Interviewer: What is the target, and where does the binder sit?

Designer: It is a bacterial DUF6922 domain-containing protein. An 86-residue minibinder lays its first two helices across a mostly helical site that mixes aromatic and charged side chains. All structures and binding outcomes here are computed, not measured.

Interviewer: The target sequence is: MDTTNKHDIEKIKPLFWEYDWESVQKKMTSYFVIARVLEFGTPEQFATLVAVIGETPVQDFLATRSADRLLSRRSLNYWRLYYEITTTTSESGL

The starting binder is: SEAARRERKKRLLEAQIDRMDSIMEYLGKFSPEDLTDDQVEFVKSIREQLRQMMPEAEEAGISEEDRRTLKRQYDTLDNLLKEKEQ

Modelled complex:
């Protein structure tokens, strides 16, 4: 399942207007790229990302505390609702 | 159940409208003359997403206030693109 990646990945390039696109392409599974697509991406751009990296890295990212720092509160709320993810808290710790 | 599925869809649309507000706040920092070609493509893609959300919101029974919010979000981006063309 590799042909879709080849001619679809350019669809997310507009999201990275502040960055060097070649550098972004080398880091497609990074939390930085995932967060940018989730924060600003259209459904089509999200589907393009998932076609390249799969859904598991996205779901894993959304379950981490890194997502709290990297996404706006509204985007985090939307995507956790989308994937039906509950977050782990440390309220009962210590 | 069908009722639970319908309610979930409504909650998702409400959360997505809120998410669009975050994007709108971020875009409010740009002047039309400062937009690069990539930023113009980004704005166009968000405008199209907002347009597609309008009939979905009406069908799902989203409040009139929230539907007006979608329209204002759309119009804001539409005007931004028109000013860029000038």
């Amino acid at each position: 399942m590799d042909t879709t990646n080849k001619h679809d990945i350019e669809k997310i390039k507009p999201l990275f207007w502040e960055y060097d696109w070649e550098s972004v392409q080398k880091k497609m599974t990074s939390y930085f790229v995932i967060a940018r697509v989730l924060e600003f991406g259209t459904p089509e751009q999200f589907a393009t990302l998932v076609a390249v990296i799969g859904e598991t890295p996205v779901q894993d990212f959304l379950a981490t505390r890194s997502a709290d720092r990297l996404l706006s509160r509204r985007s985090l709320n939307y995507w956790r609702l989308y994937y039906e993810i509950t977050t782990t808290t440390s309220e009962s710790g210590l | 159940s069908e009722a639970a599925r319908r309610e979930r869809k409504k909650r998702l649309l409400e959360a997505q409208i809120d998410r669009m507000d975050s994007i709108m706040e971020y875009l409010g920092k740009f002047s039309p003359e400062d937009l690069t070609d990539d930023q113009v493509e980004f704005v166009k893609s968000i405008r199209e997403q907002l347009r597609q959300m309008m009939p979905e919101a009406e069908e799902a029974g989203i409040s009139e206030e929230d539907r007006r919010t979608l329209k204002r979000q759309y119009d804001t981006l539409d005007n931004l693109l028109k000013e860029k063309e000038q």

What does Gln49Arg do?

Designer: Gln49, on binder helix 2, rests against target Pro43. With arginine, predicted binding is reduced. The Pro43 contact stays, but binder Arg19 loses its hydrogen bond to the target's Gly41 backbone, and binder Tyr26 its bond to target Glu18. A long, positive side chain may fit poorly here.

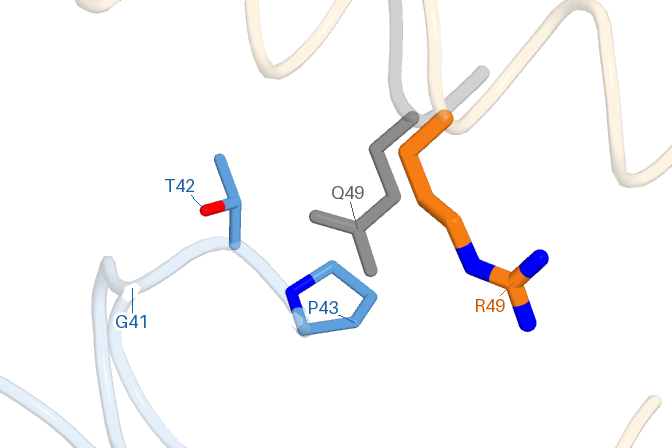
Gln49Arg, with the old side chain gray, the new one orange, and target Gly41, Thr42 and Pro43 blue. Here and below, any dashes link polar atoms that lie close in one sampled model; the text goes by what most predictions agree on, which may be fewer bonds.

Interviewer: And Phe30Trp?

Designer: Phe30, in a binder loop, leans on target Trp17. The mutant is predicted to bind more tightly and becomes the parent, the design that further mutations build on. Tryptophan meets the same residue, and its larger ring probably covers more of it.

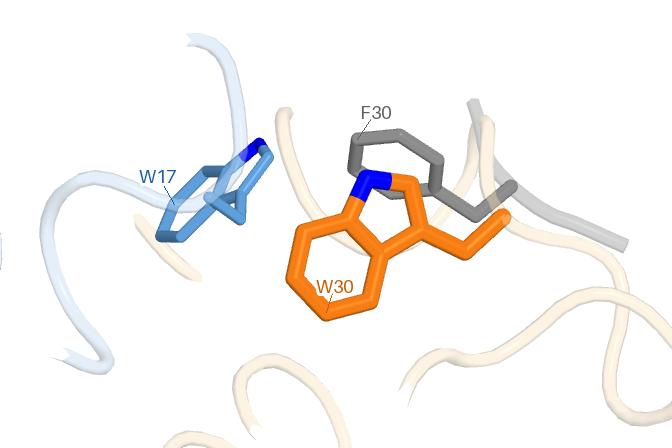
Phe30Trp beside target Trp17.

Interviewer: What about Arg67Tyr?

Designer: Arg67, on binder helix 3, has no lasting contact with the target. Predicted binding is essentially unchanged, so the parent stays. Tyrosine makes no lasting contact either, although binder Asp18 gains a salt bridge to target Arg74.

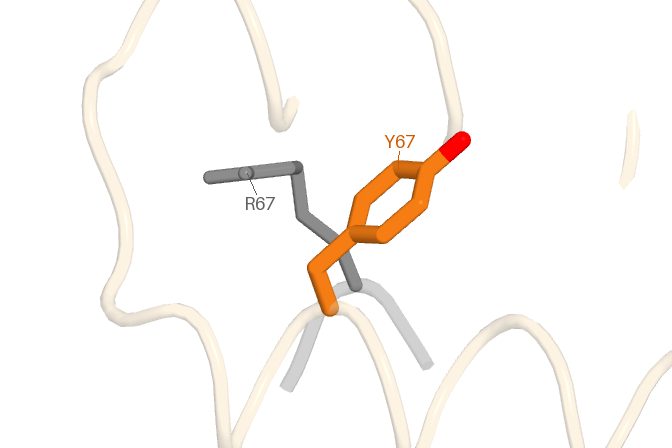
Arg67Tyr, with no target residue close enough to draw.

Interviewer: How do Trp30Ile and Phe42Leu fare together?

Designer: Binder Trp30 touches target Trp17, while Phe42, on helix 2, nestles against target Leu15, Trp17 and Phe40. Predicted affinity is lower. Ile30 lets go of Trp17, and Leu42 no longer reaches Phe40. Smaller aliphatic groups probably cover this aromatic patch less well, though the loss cannot be assigned to either mutation alone.

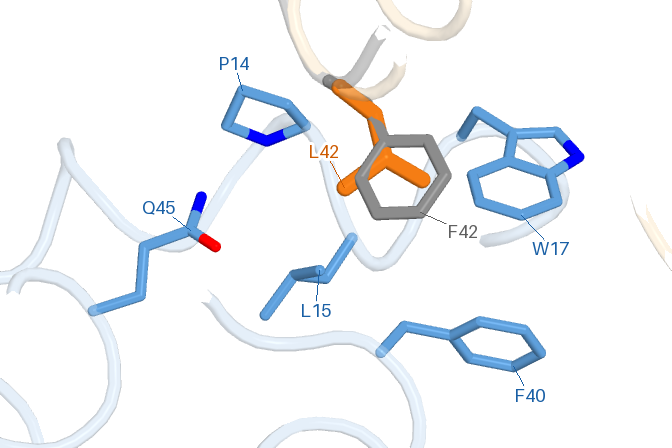
Phe42Leu among target Pro14, Leu15, Trp17 and Phe40.

Interviewer: What happens with Gln49Lys?

Designer: Replacing the glutamine against target Pro43 this way brings a large predicted loss. Lysine still touches Pro43, but binder Leu12 parts from target Tyr78, and binder Arg19 loses its Gly41 bond. As with arginine, a long cation here seems to unsettle helix 1.

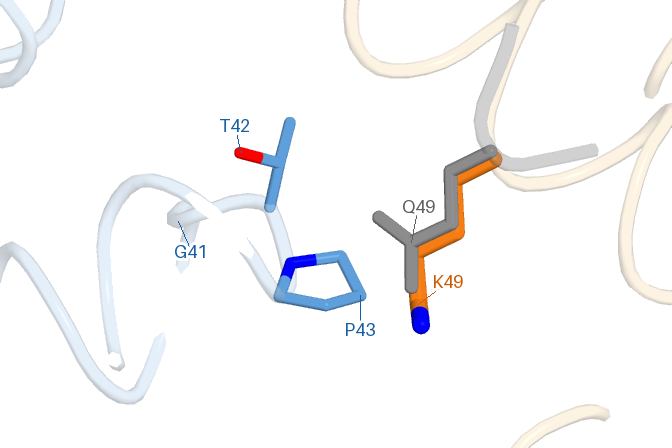
Gln49Lys near target Gly41, Thr42 and Pro43.

Interviewer: And Gln49His?

Designer: The same glutamine on Pro43 is replaced, and predicted binding is improved, making this the parent. Histidine touches both Thr42 and Pro43 of the target, so a compact, largely neutral ring may suit this spot. Binder Ser22 also gains contacts with target Glu39 and Arg74, and binder Asp38 with target Trp17.

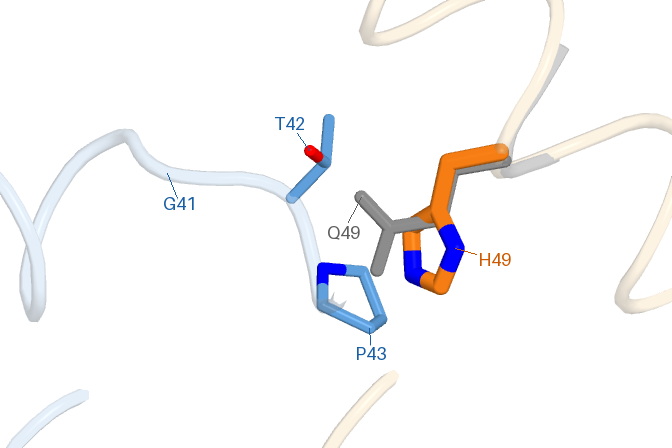
Gln49His near target Gly41, Thr42 and Pro43.

Interviewer: What about Gln39Lys with Ser45Gly?

Designer: Both are on binder helix 2, where Gln39 lies against target Trp17 and Ser45 grazes target Thr42 and Gln45. The pair is computed to be favorable and is carried forward. Lys39 keeps the Trp17 contact, Gly45 only brushes Thr42, and binder Ser22 loses its hydrogen bond to target Glu39. These contacts don't explain the gain, and neither mutation can take sole credit.

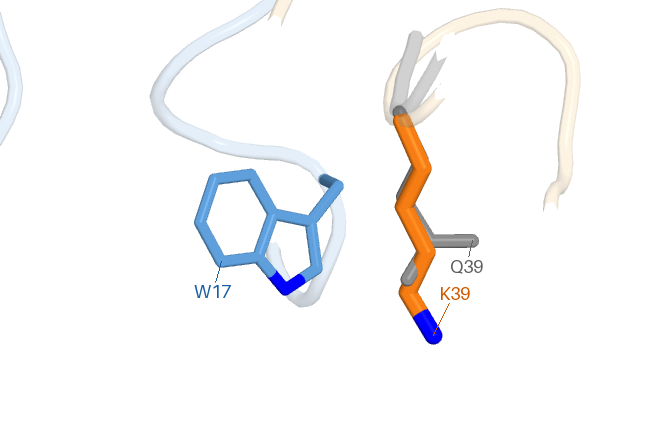
Gln39Lys beside target Trp17.

Interviewer: And Ser22Asp with Lys39Trp?

Designer: Ser22, on binder helix 1, hydrogen-bonds to target Ser72, and Lys39 rests on target Trp17. This mutant is predicted to bind more weakly. Asp22 keeps the bond and, along with binder Asp18, forms a salt bridge to target Arg74, while binder Glu25 loses its own. Trp39 touches Trp17, but binder Tyr26 no longer does. Either newcomer may be competing with an existing contact.

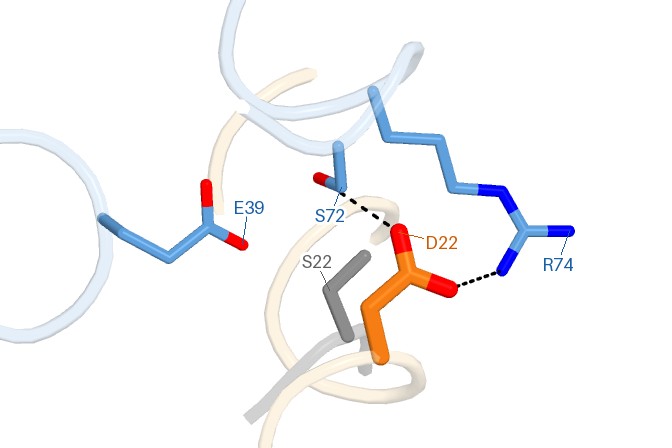
Ser22Asp with target Glu39, Ser72 and Arg74.

Interviewer: What does Arg11Ala do?

Designer: Arg11, on binder helix 1, just skims target Leu81. Predicted affinity is about the same, and the parent stays. Alanine skims it too, suggesting that the long side chain adds little.

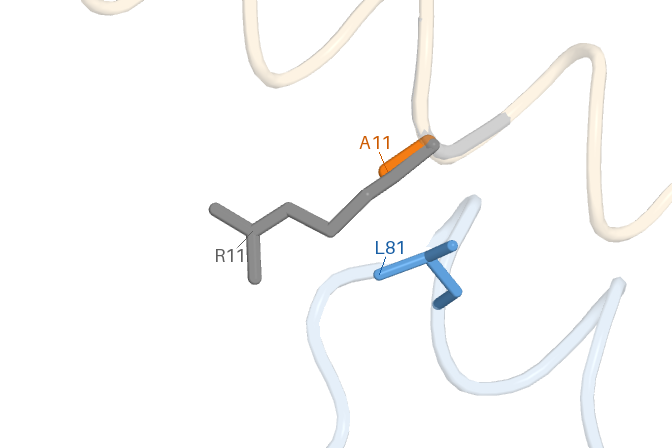
Arg11Ala near target Leu81.

Interviewer: How about Phe42Ile?

Designer: In this parent, Phe42 contacts target Pro14, Leu15, Trp17 and Phe40. The mutation gives a predicted loss. Isoleucine keeps all but Phe40, probably lacking the ring's reach. The parent's salt bridge from binder Asp38 to target Lys13 also disappears.

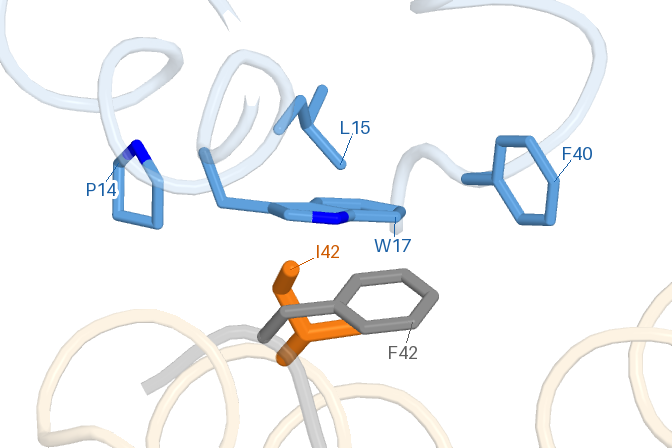
Phe42Ile among target Pro14, Leu15, Trp17 and Phe40.

Interviewer: And Phe42Arg?

Designer: This replaces the same ring in that hydrophobic patch, and predicted affinity is far lower. Arginine retains only Leu15, and the binder's polar links to target Lys13, Gly41 and Ser72 break. A charge is costly to bury, which may push the binder out of position.

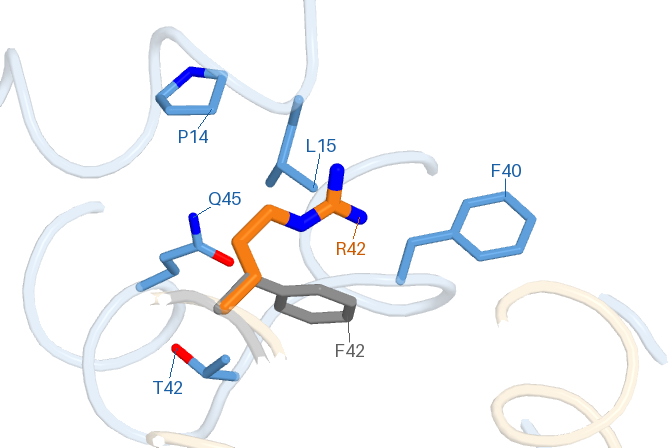
Phe42Arg, with the old binder overlaid on the new pose, near target Pro14, Leu15 and Phe40.

Interviewer: What happens with Arg19Glu?

Designer: Arg19, on binder helix 1, hydrogen-bonds to the target backbone at Leu38 and Gly41 and lies along Ser75, Tyr78 and Trp79. Predicted binding is sharply reduced. Glutamate keeps only the Ser75 and Tyr78 contacts. Arginine can donate hydrogen bonds to backbone carbonyls, whereas a carboxylate cannot and is probably repelled by them.

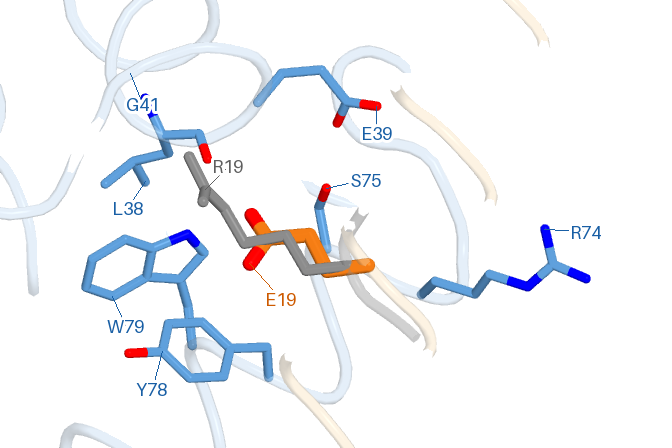
Arg19Glu with target Leu38, Gly41, Ser75, Tyr78 and Trp79.

Interviewer: And Arg11Asn?

Designer: This is again the arginine that skims target Leu81. Predicted binding is effectively unchanged, so the mutation is not kept. Asparagine makes the same glancing contact, consistent with a tolerant edge position.

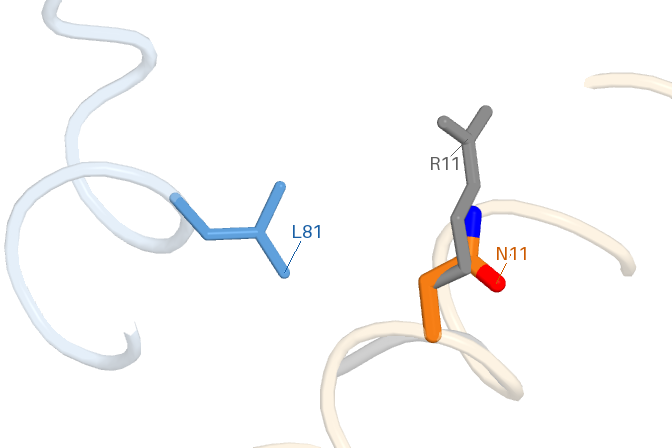
Arg11Asn near target Leu81.

Interviewer: What about Glu14Lys?

Designer: Glu14 is on binder helix 1 but has no persistent partner on the target. Predicted affinity stays roughly level, and the parent stands. Lysine finds no partner either, which is probably why reversing the charge matters little.

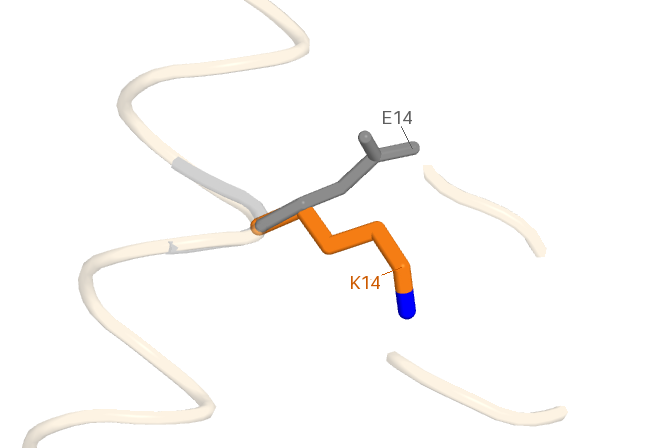
Glu14Lys, with no target residue near enough to show.

Interviewer: How does Ile23Val fare?

Designer: Ile23, on binder helix 1, sits against target Phe40. There is no clear predicted gain or loss, so isoleucine stays. Valine still reaches Phe40, and the extra carbon appears dispensable.

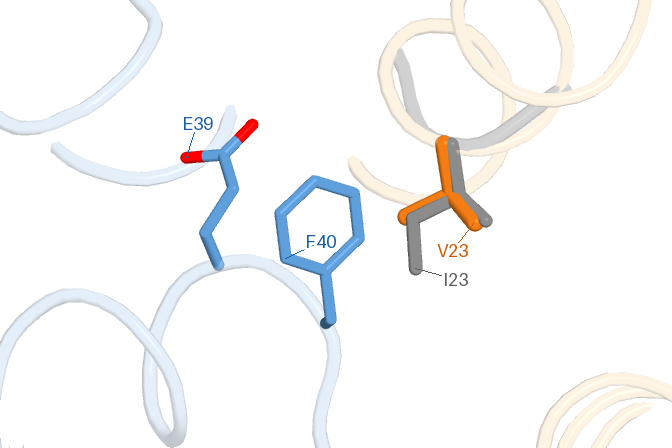
Ile23Val beside target Glu39 and Phe40.

Interviewer: And Arg19Phe?

Designer: This removes the arginine bonded to the target's Leu38 and Gly41 backbone, and it is computed to be unfavorable. The ring touches target Glu39, Arg74, Ser75, Tyr78 and Trp79 but cannot make those hydrogen bonds. The loss is smaller than with glutamate, perhaps because phenylalanine fills the space without bringing a negative charge.

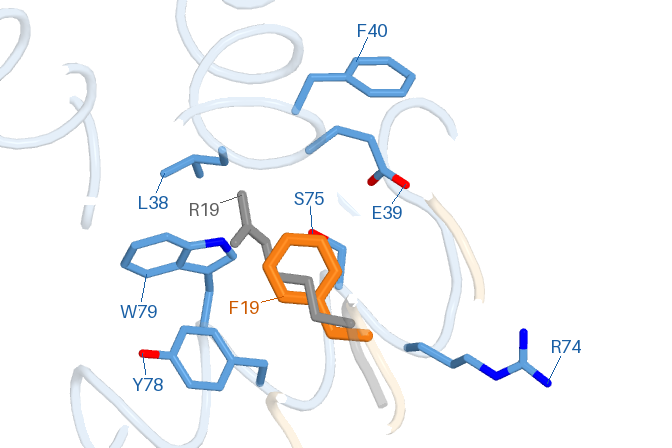
Arg19Phe with target Leu38, Glu39, Arg74, Ser75, Tyr78 and Trp79.

Interviewer: Which design comes out best overall?

Designer: The one carrying Phe30Trp, Gln39Lys, Ser45Gly and Gln49His. Its predicted binding is greatly improved over the start, and its interface is modelled with confidence.

Its sequence is: SEAARRERKKRLLEAQIDRMDSIMEYLGKWSPEDLTDDKVEFVKGIREHLRQMMPEAEEAGISEEDRRTLKRQYDTLDNLLKEKEQ

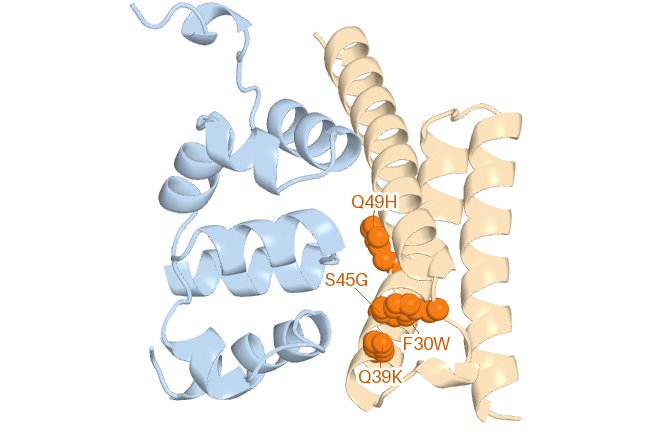
The final complex, with the target pale blue, the binder pale orange, and side chains that differ from the start as orange spheres.

Interviewer: So what does this target want from a binder?

Designer: On binder helix 1, the predictions favor arginine at 19, donating hydrogen bonds to the target's Leu38 and Gly41 backbone. Around it, binder Leu12, Ala15 and Gln16 cover target Tyr78, while binder Arg8 and Glu25 pair with target Glu84 and Arg74, respectively, though no mutant tests those positions.

They also favor aromatic rings over the target's Trp17 and Phe40 patch: phenylalanine at binder position 42 and tryptophan at 30, alongside Tyr26. Isoleucine or valine serves at 23. Histidine suits 49, against target Thr42 and Pro43, while binder Lys39 and Gly45 are supported only as a pair.

The predictions argue against glutamate or phenylalanine at 19, a smaller aliphatic residue or arginine at 42, long cations at 49, and Asp22 combined with Trp39. The mutations at 11, 14 and 67, which have little or no contact with the target, leave predicted binding about where it is.